Student: The target is YbhB and YbcL, from Gammaproteobacteria. Where does the binder sit?

Target sequence: MAKIQIIVGTVEGTAWKAAQSAAVIMEKLGHQAEVNEETTPQDLLRDSNEILLVCCSTTGNGEIPRNIYPVYSALDNEVLDLSGRRYGVIALGDRGYPRFAHAGLLLEDAFYRSGARRIGDILTIDAQVEDRPHFAAAIWAKDWVNDIGHELH

Starting minibinder: MSEELRRRLRRVSRMSREAFKKIAREEGLSPEETREALAEAERQLDPSDGELYELFIEQGFSDEELERAARRLVRSYIRRWRRRRRRRAA

This is the structural model for those sequences.
């Protein structure tokens, strides 16, 4: 059983629905999954046993949503040390815009540079071809938690 | 789609609507805010919501587990609605 904190960056709420759908699947499979509704930078360090899951949409100009920007800023300025931590990434974007899924990829890089190491592949969800981002997140989460079990043992 | 699957999906939809007022109250919405949030939610209904519950059924969810999933998604919606509404009111 893993403990998972899901941190969410979004403007329109799509990433919230994706995060909650993933959490539903992870809980069905016997894991503890919490979607942090108002993540602060310090929340990442609240429990060293938590595996972190970033679920982040991208603004039209490739920017990080305002609600998660303090987290990104703290990581990017090397304020937080995530050594020994593991994480996953769900990056939402739209290939009709420059810098597809860029906010999620920036967060992924910031996690890595802060000492964390990713479990599994990054999920990118393209609004141009995926009408069901929450469905895609739920399917991915089923496979991702198998990767957690494999990598931690 | 089997008749059993359709019946289960209708039950989840009905339970979600019936639970909406209770959850909105738990989250601090007034009766007027609750009516507004529910009306907005119903205008935004998407067929892919049903497909998500079909996936859950395929994963072996019981009707009780489906209800719990629906309540989680409703609560998340209400919390986001409240944050948006209070940002505008400030």
């Amino acid at each position: 059983m893993a403990k998972i904190q899901i941190i969410v960056g979004t403007v329109e709420g799509t990433a919230w629905k994706a995060a909650q759908s993933a959490a539903v699947i992870m809980e069905k499979l016997g894991h503890q999954a919490e979607v942090n509704e108002e993540t602060t930078p310090q929340d990442l360090l609240r429990d060293s046993n938590e595996i972190l899951l970033v679920c982040c949409s991208t603004t039209g100009n490739g920017e990080i949503p305002r609600n998660i920007y303090p987290v990104y800023s703290a990581l990017d300025n090397e304020v937080l040390d995530l050594s020994g931590r593991r994480y996953g990434v769900i990056a939402l974007g739209d290939r009709g815009y420059p810098r597809f899924a860029h906010a999620g990829l920036l967060l992924e890089d910031a996690f890595y540079r802060s000492g964390a190491r990713r479990i599994g592949d990054i999920l990118t969800i393209d609004a141009q071809v995926e009408d069901r981002p929450h469905f895609a997140a739920a399917i991915w989460a089923k496979d991702w938690v198998n990767d957690i079990g494999h990598e931690l043992h | 789609m089997s008749e059993e699957l359709r019946r289960r999906l209708r039950r989840v939809s009905r339970m979600s609507r019936e639970a909406f007022k209770k959850i909105a109250r738990e989250e601090g919405l007034s009766p007027e805010e609750t009516r507004e949030a529910l009306a907005e939610a119903e205008r935004q209904l998407d067929p892919s919501d049903g497909e998500l519950y079909e996936l859950f059924i395929e994963q072996g969810f019981s009707d009780e587990e489906l209800e719990r999933a629906a309540r989680r998604l409703v609560r998340s919606y209400i919390r986001r609605w409240r944050r948006r509404r209070r940002r505008r009111a400030a």

Tutor: Its helices 3 and 4 cover a mostly helical site, where the target's nonpolar V24, I25, F135 and I139 lie among charged residues such as K17, K28 and R132. The structures are computed, and every binding outcome is inferred from them rather than measured.

Student: What happens with the first step, L55->A + G60->I?

Tutor: Binder L55 rests on target F135 and I139, and G60 makes a backbone hydrogen bond to target K28. Predicted affinity falls sharply, and no reliable pose emerges. Alanine probably leaves a gap, while isoleucine may strain a loop suited to glycine. Either could be responsible.

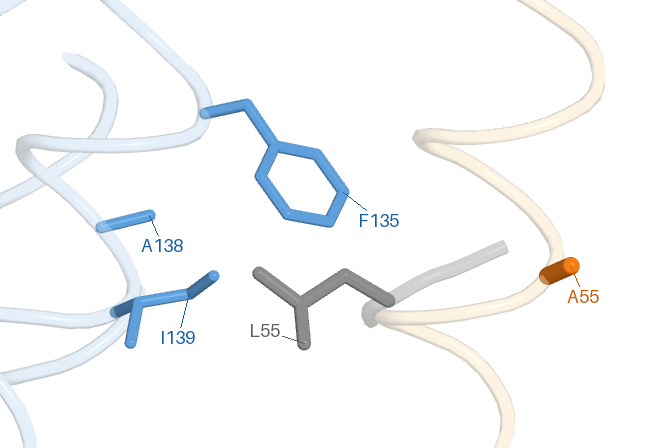
L55->A overlaid on the earlier pose near target F135, A138 and I139, with the old side chain gray, the new one orange and target residues blue. The close-ups each come from a single predicted structure, whose polar contacts are dashed; some don't hold up in repeat predictions, and the text doesn't count them.

Student: And F61->W + L73->R?

Tutor: Binder F61 touches target V24, I25 and K28, while L73 meets target Q20. This variant is predicted to bind far worse. Its placement is uncertain, but tryptophan may crowd the loop, and arginine brings charge into a packed position.

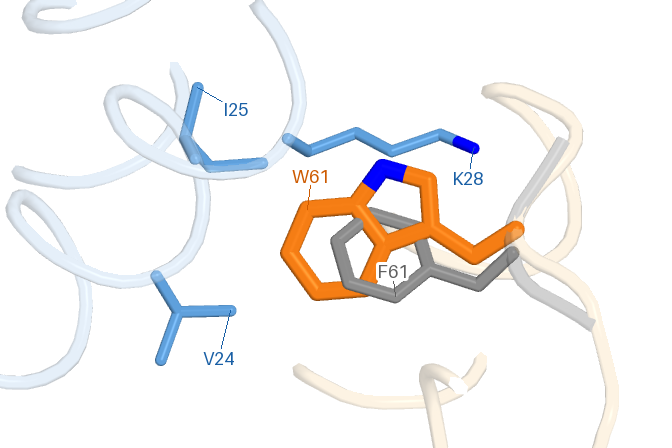
F61->W overlaid on the earlier pose beside target V24, I25 and K28.

Student: What about F56->Y + R80->Q?

Tutor: Binder F56 lies against target V24 and I25, and R80 against target W16. Predicted affinity rises, making this the baseline. Y56 keeps that packing and hydrogen-bonds to the backbone of target S21, while Q80 touches target G13. Binder D49 also gains a hydrogen bond to target H134. Tyrosine's hydroxyl plausibly anchors the ring, though either mutation could contribute.

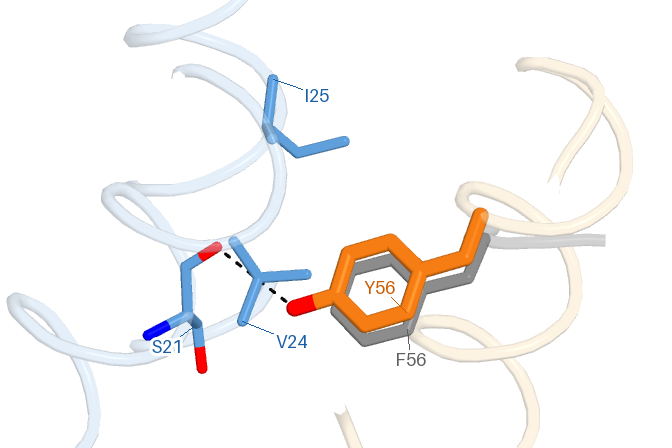
F56->Y beside target S21, V24 and I25.

Student: How does L55->W + F61->L fare?

Tutor: Binder L55 now contacts target F135, A138 and I139, and F61 contacts target V24 and K28. The pair is predicted to bind better, and both mutations join the baseline. W55 keeps leucine's partners and also reaches target I25 and K142, whereas L61 retains only K28. The broad indole may cover the nonpolar patch more fully, but its effect isn't isolated.

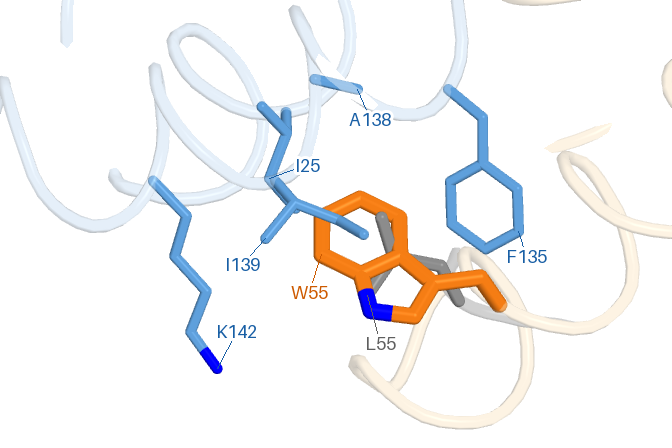
L55->W among target I25, F135, A138, I139 and K142.

Student: What does Q59->V + Q80->I do?

Tutor: In this baseline, binder Q59 touches target I25 and hydrogen-bonds to K142, and Q80 hydrogen-bonds to target W16 and E37. Predicted affinity falls. V59 still touches I25 and K142, and I80 touches W16, but the hydrogen bonds vanish. These polar partners seem to suit amides better than hydrocarbons.

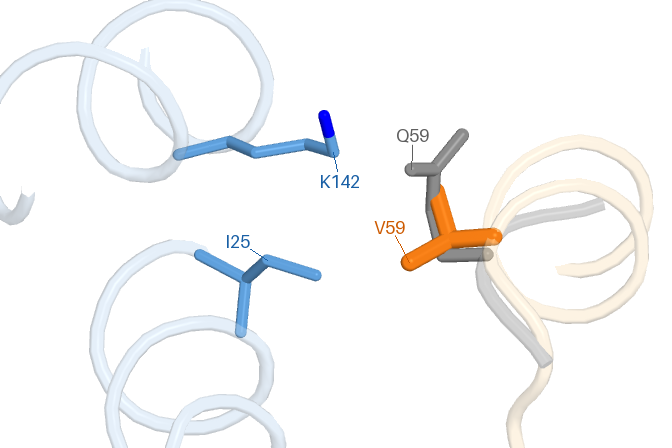
Q59->V beside target I25 and K142.

Student: And the step with D49->S + L73->A?

Tutor: Binder D49 has a salt bridge with target K17 and a hydrogen bond to H134, while L73 leans on target Q20. The result is predicted to bind worse. Neither smaller residue holds a steady contact, so lost charge pairing, lost packing or both may explain it.

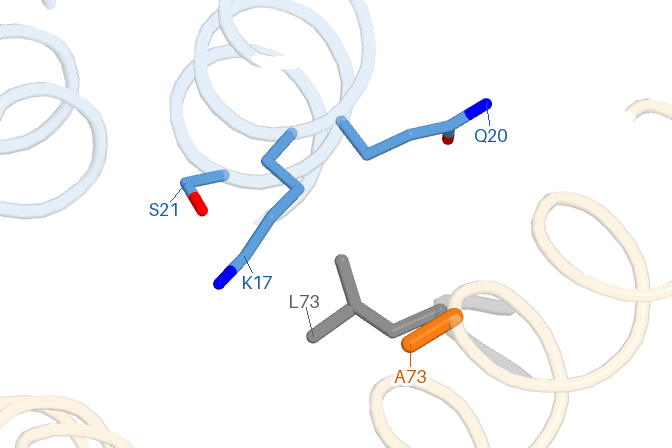
L73->A near target K17, Q20 and S21.

Student: What comes of S13->D + I78->V?

Tutor: Neither binder residue consistently touches the target. Predicted affinity is about the same, and the baseline stays. The replacements make no steady contact either, which probably explains the indifference.

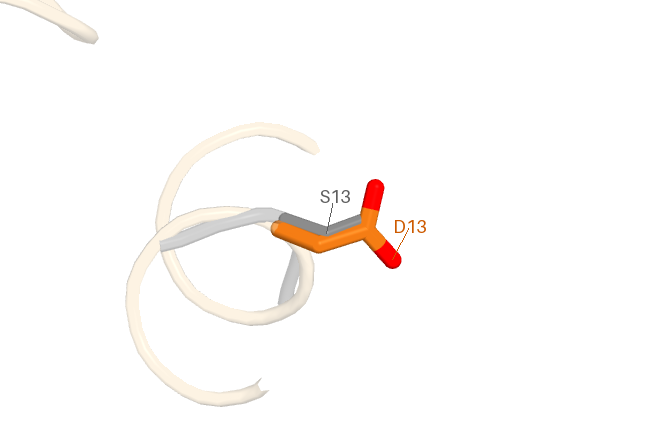
S13->D, with no target residue close enough to draw.

Student: How about L52->V + Y56->F?

Tutor: Binder L52 sits against target H134 and F135, while Y56 touches target V24 and bonds to the S21 backbone. Predicted affinity hardly changes, and the pair isn't kept. V52 has the same partners, and F56 rests on S21 and V24 without the hydrogen bond. That bond may be dispensable, or offset by new contacts from helix 4 to target W16 and E37.

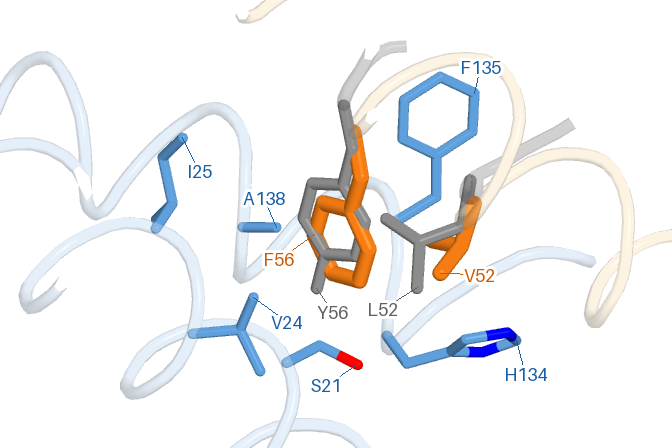
L52->V + Y56->F with target S21, V24, H134 and F135.

Student: What follows from E51->Y + Y56->S?

Tutor: Binder E51 forms a salt bridge with target R132 and touches F135, and Y56 meets target S21 and V24. Predicted affinity falls steeply, leaving no trustworthy pose. Removing a charge pair and an aromatic ring together probably costs too much support.

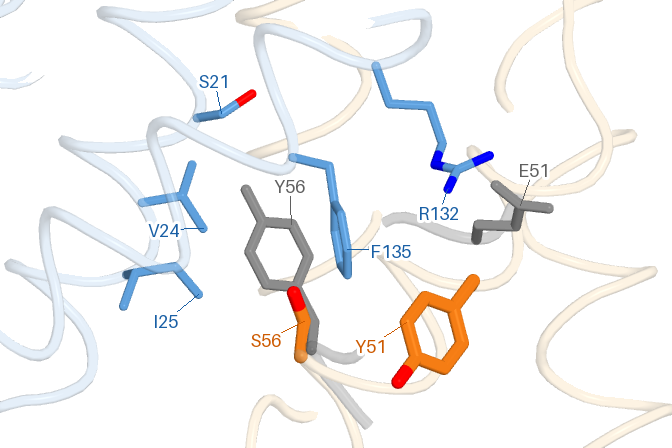
E51->Y + Y56->S with target S21, V24, R132 and F135.

Student: And L52->Y + E65->Y?

Tutor: Binder L52 nestles against target H134 and F135, and E65 pairs with the charge of target K28. This design is predicted to bind much worse and cannot be placed confidently. Tyrosine may be too bulky at 52, and at 65 it cannot form the salt bridge.

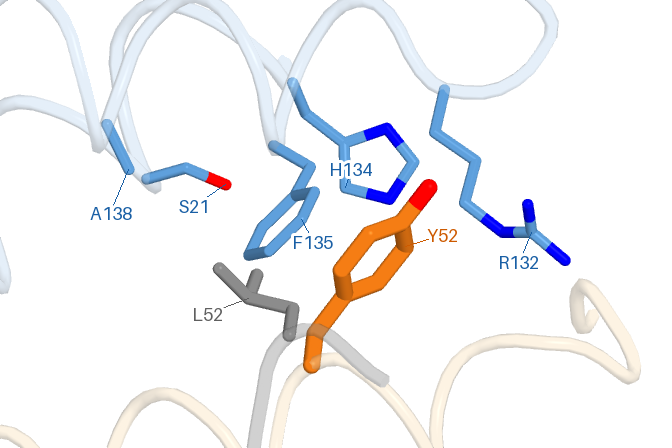
L52->Y near target S21, R132, H134, F135 and A138.

Student: What happens with E51->R + L73->R?

Tutor: Binder E51 pairs with target R132 and touches F135, while L73 contacts target Q20. There is a large fall in predicted affinity. R51 lies close to target R132, and R73 close to target K17. Repulsion between positive charges is the likely cause, despite a new salt bridge from binder D46 to K17.

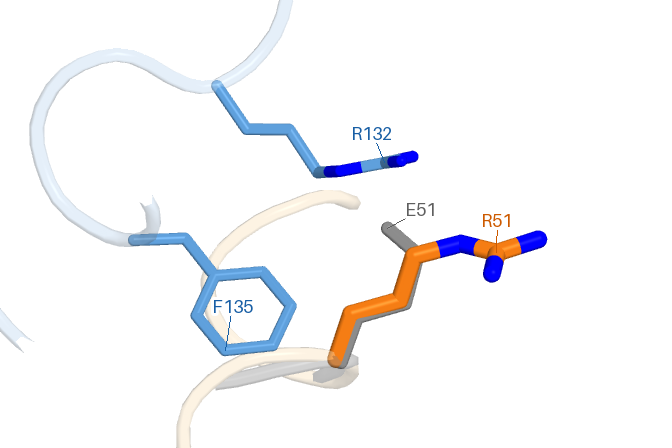
E51->R beside target R132 and F135.

Student: How does S30->T + L73->F fare?

Tutor: Binder S30 is in a loop with no steady target contact, and L73 rests on target Q20. Predicted affinity rises, and both mutations enter the baseline. F73 spans target Q20, S21 and V24, while T30 still makes no steady contact. The ring's wider packing is the likelier explanation, although no step separates the two.

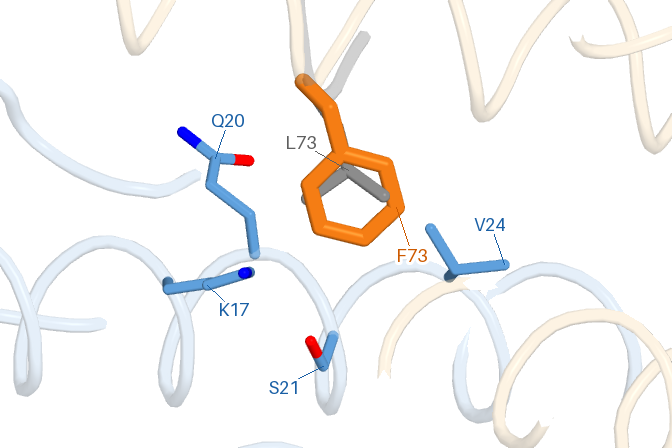
L73->F with target K17, Q20, S21 and V24.

Student: What about W55->F + R72->Q?

Tutor: Binder W55 covers target I25, F135, A138, I139 and K142. Binder R72 hydrogen-bonds to target Q20 and forms a salt bridge with E27. The variant is predicted to bind worse. F55 no longer reaches K142, and Q72 keeps the hydrogen bond but loses the salt bridge. Either loss might matter.

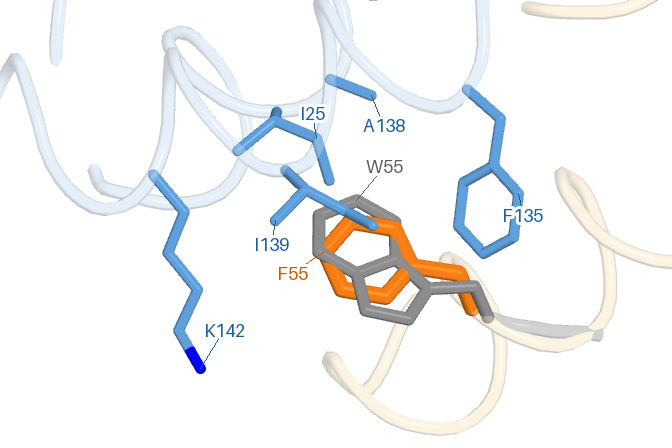
W55->F among target I25, F135, A138, I139 and K142.

Student: And L52->I + W55->F?

Tutor: Binder L52 touches target H134 and F135, and W55 covers the patch just described. Predicted affinity stays roughly level, so the baseline stands. I52 keeps both partners, while F55 holds target I25, A138 and I139 but loses F135 and K142. The smaller ring seems tolerable, which points to R72->Q as the previous step's problem, unless I52 compensates here.

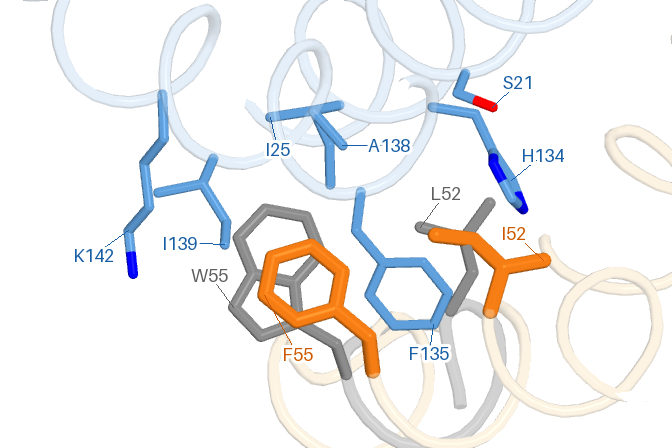
L52->I + W55->F with target I25, H134, F135, A138, I139 and K142.

Student: What does Q80->T + R87->F do?

Tutor: Binder Q80 hydrogen-bonds to target W16 and E37, and R87 grazes target V11. Predicted affinity is essentially unchanged, and neither mutation is kept. T80 only brushes target V11, E12, G13 and W16, and F87 skims target R66. Binder R83 gains contact with W16 but loses its salt bridge to target E38. The contacts don't explain why these losses cost so little.

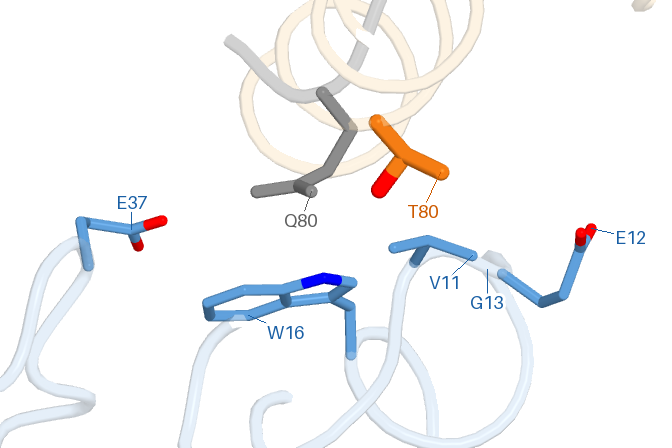
Q80->T near target V11, E12, G13, W16 and E37.

Student: Which design is best overall?

Tutor: The one carrying S30->T + L55->W + F56->Y + F61->L + L73->F + R80->Q. It is predicted to bind far better than the start, with a confidently modelled interface.

Final sequence: MSEELRRRLRRVSRMSREAFKKIAREEGLTPEETREALAEAERQLDPSDGELYEWYIEQGLSDEELERAARRFVRSYIRQWRRRRRRRAA

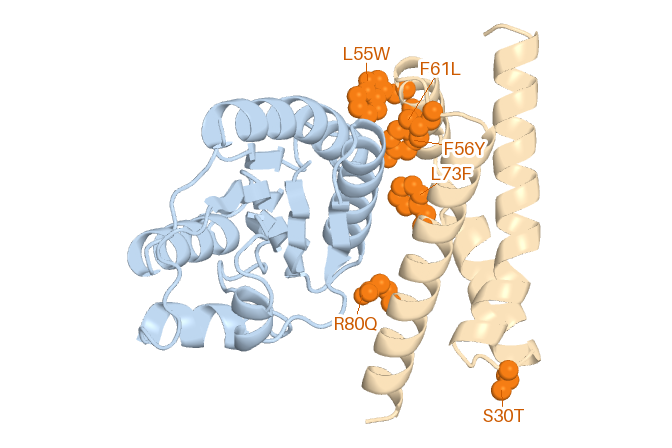
The final complex, with the target pale blue, the binder pale orange and side chains that differ from the start as orange spheres.

Student: So what does this target want from a binder?

Tutor: The predictions favor aromatic residues at binder positions 55, 56 and 73, covering the target surface around S21, V24, I25 and I139. Tryptophan or phenylalanine suits 55, tyrosine or phenylalanine suits 56, and phenylalanine suits 73. Position 52 accepts leucine, isoleucine or valine.

Around that core, they favor complementary charges: binder D49, E51 and E65 facing target K17, R132 and K28, and binder R72 facing target E27. Glutamine at 59 and glycine at 60 look worth keeping, while 80 is more tolerant. Because the mutations come in pairs, each preference is an inference, but the predictions argue against very small residues at 55, 56 or 73, bulky rings at 52, tryptophan at 61, and positive charges beside target K17 or R132.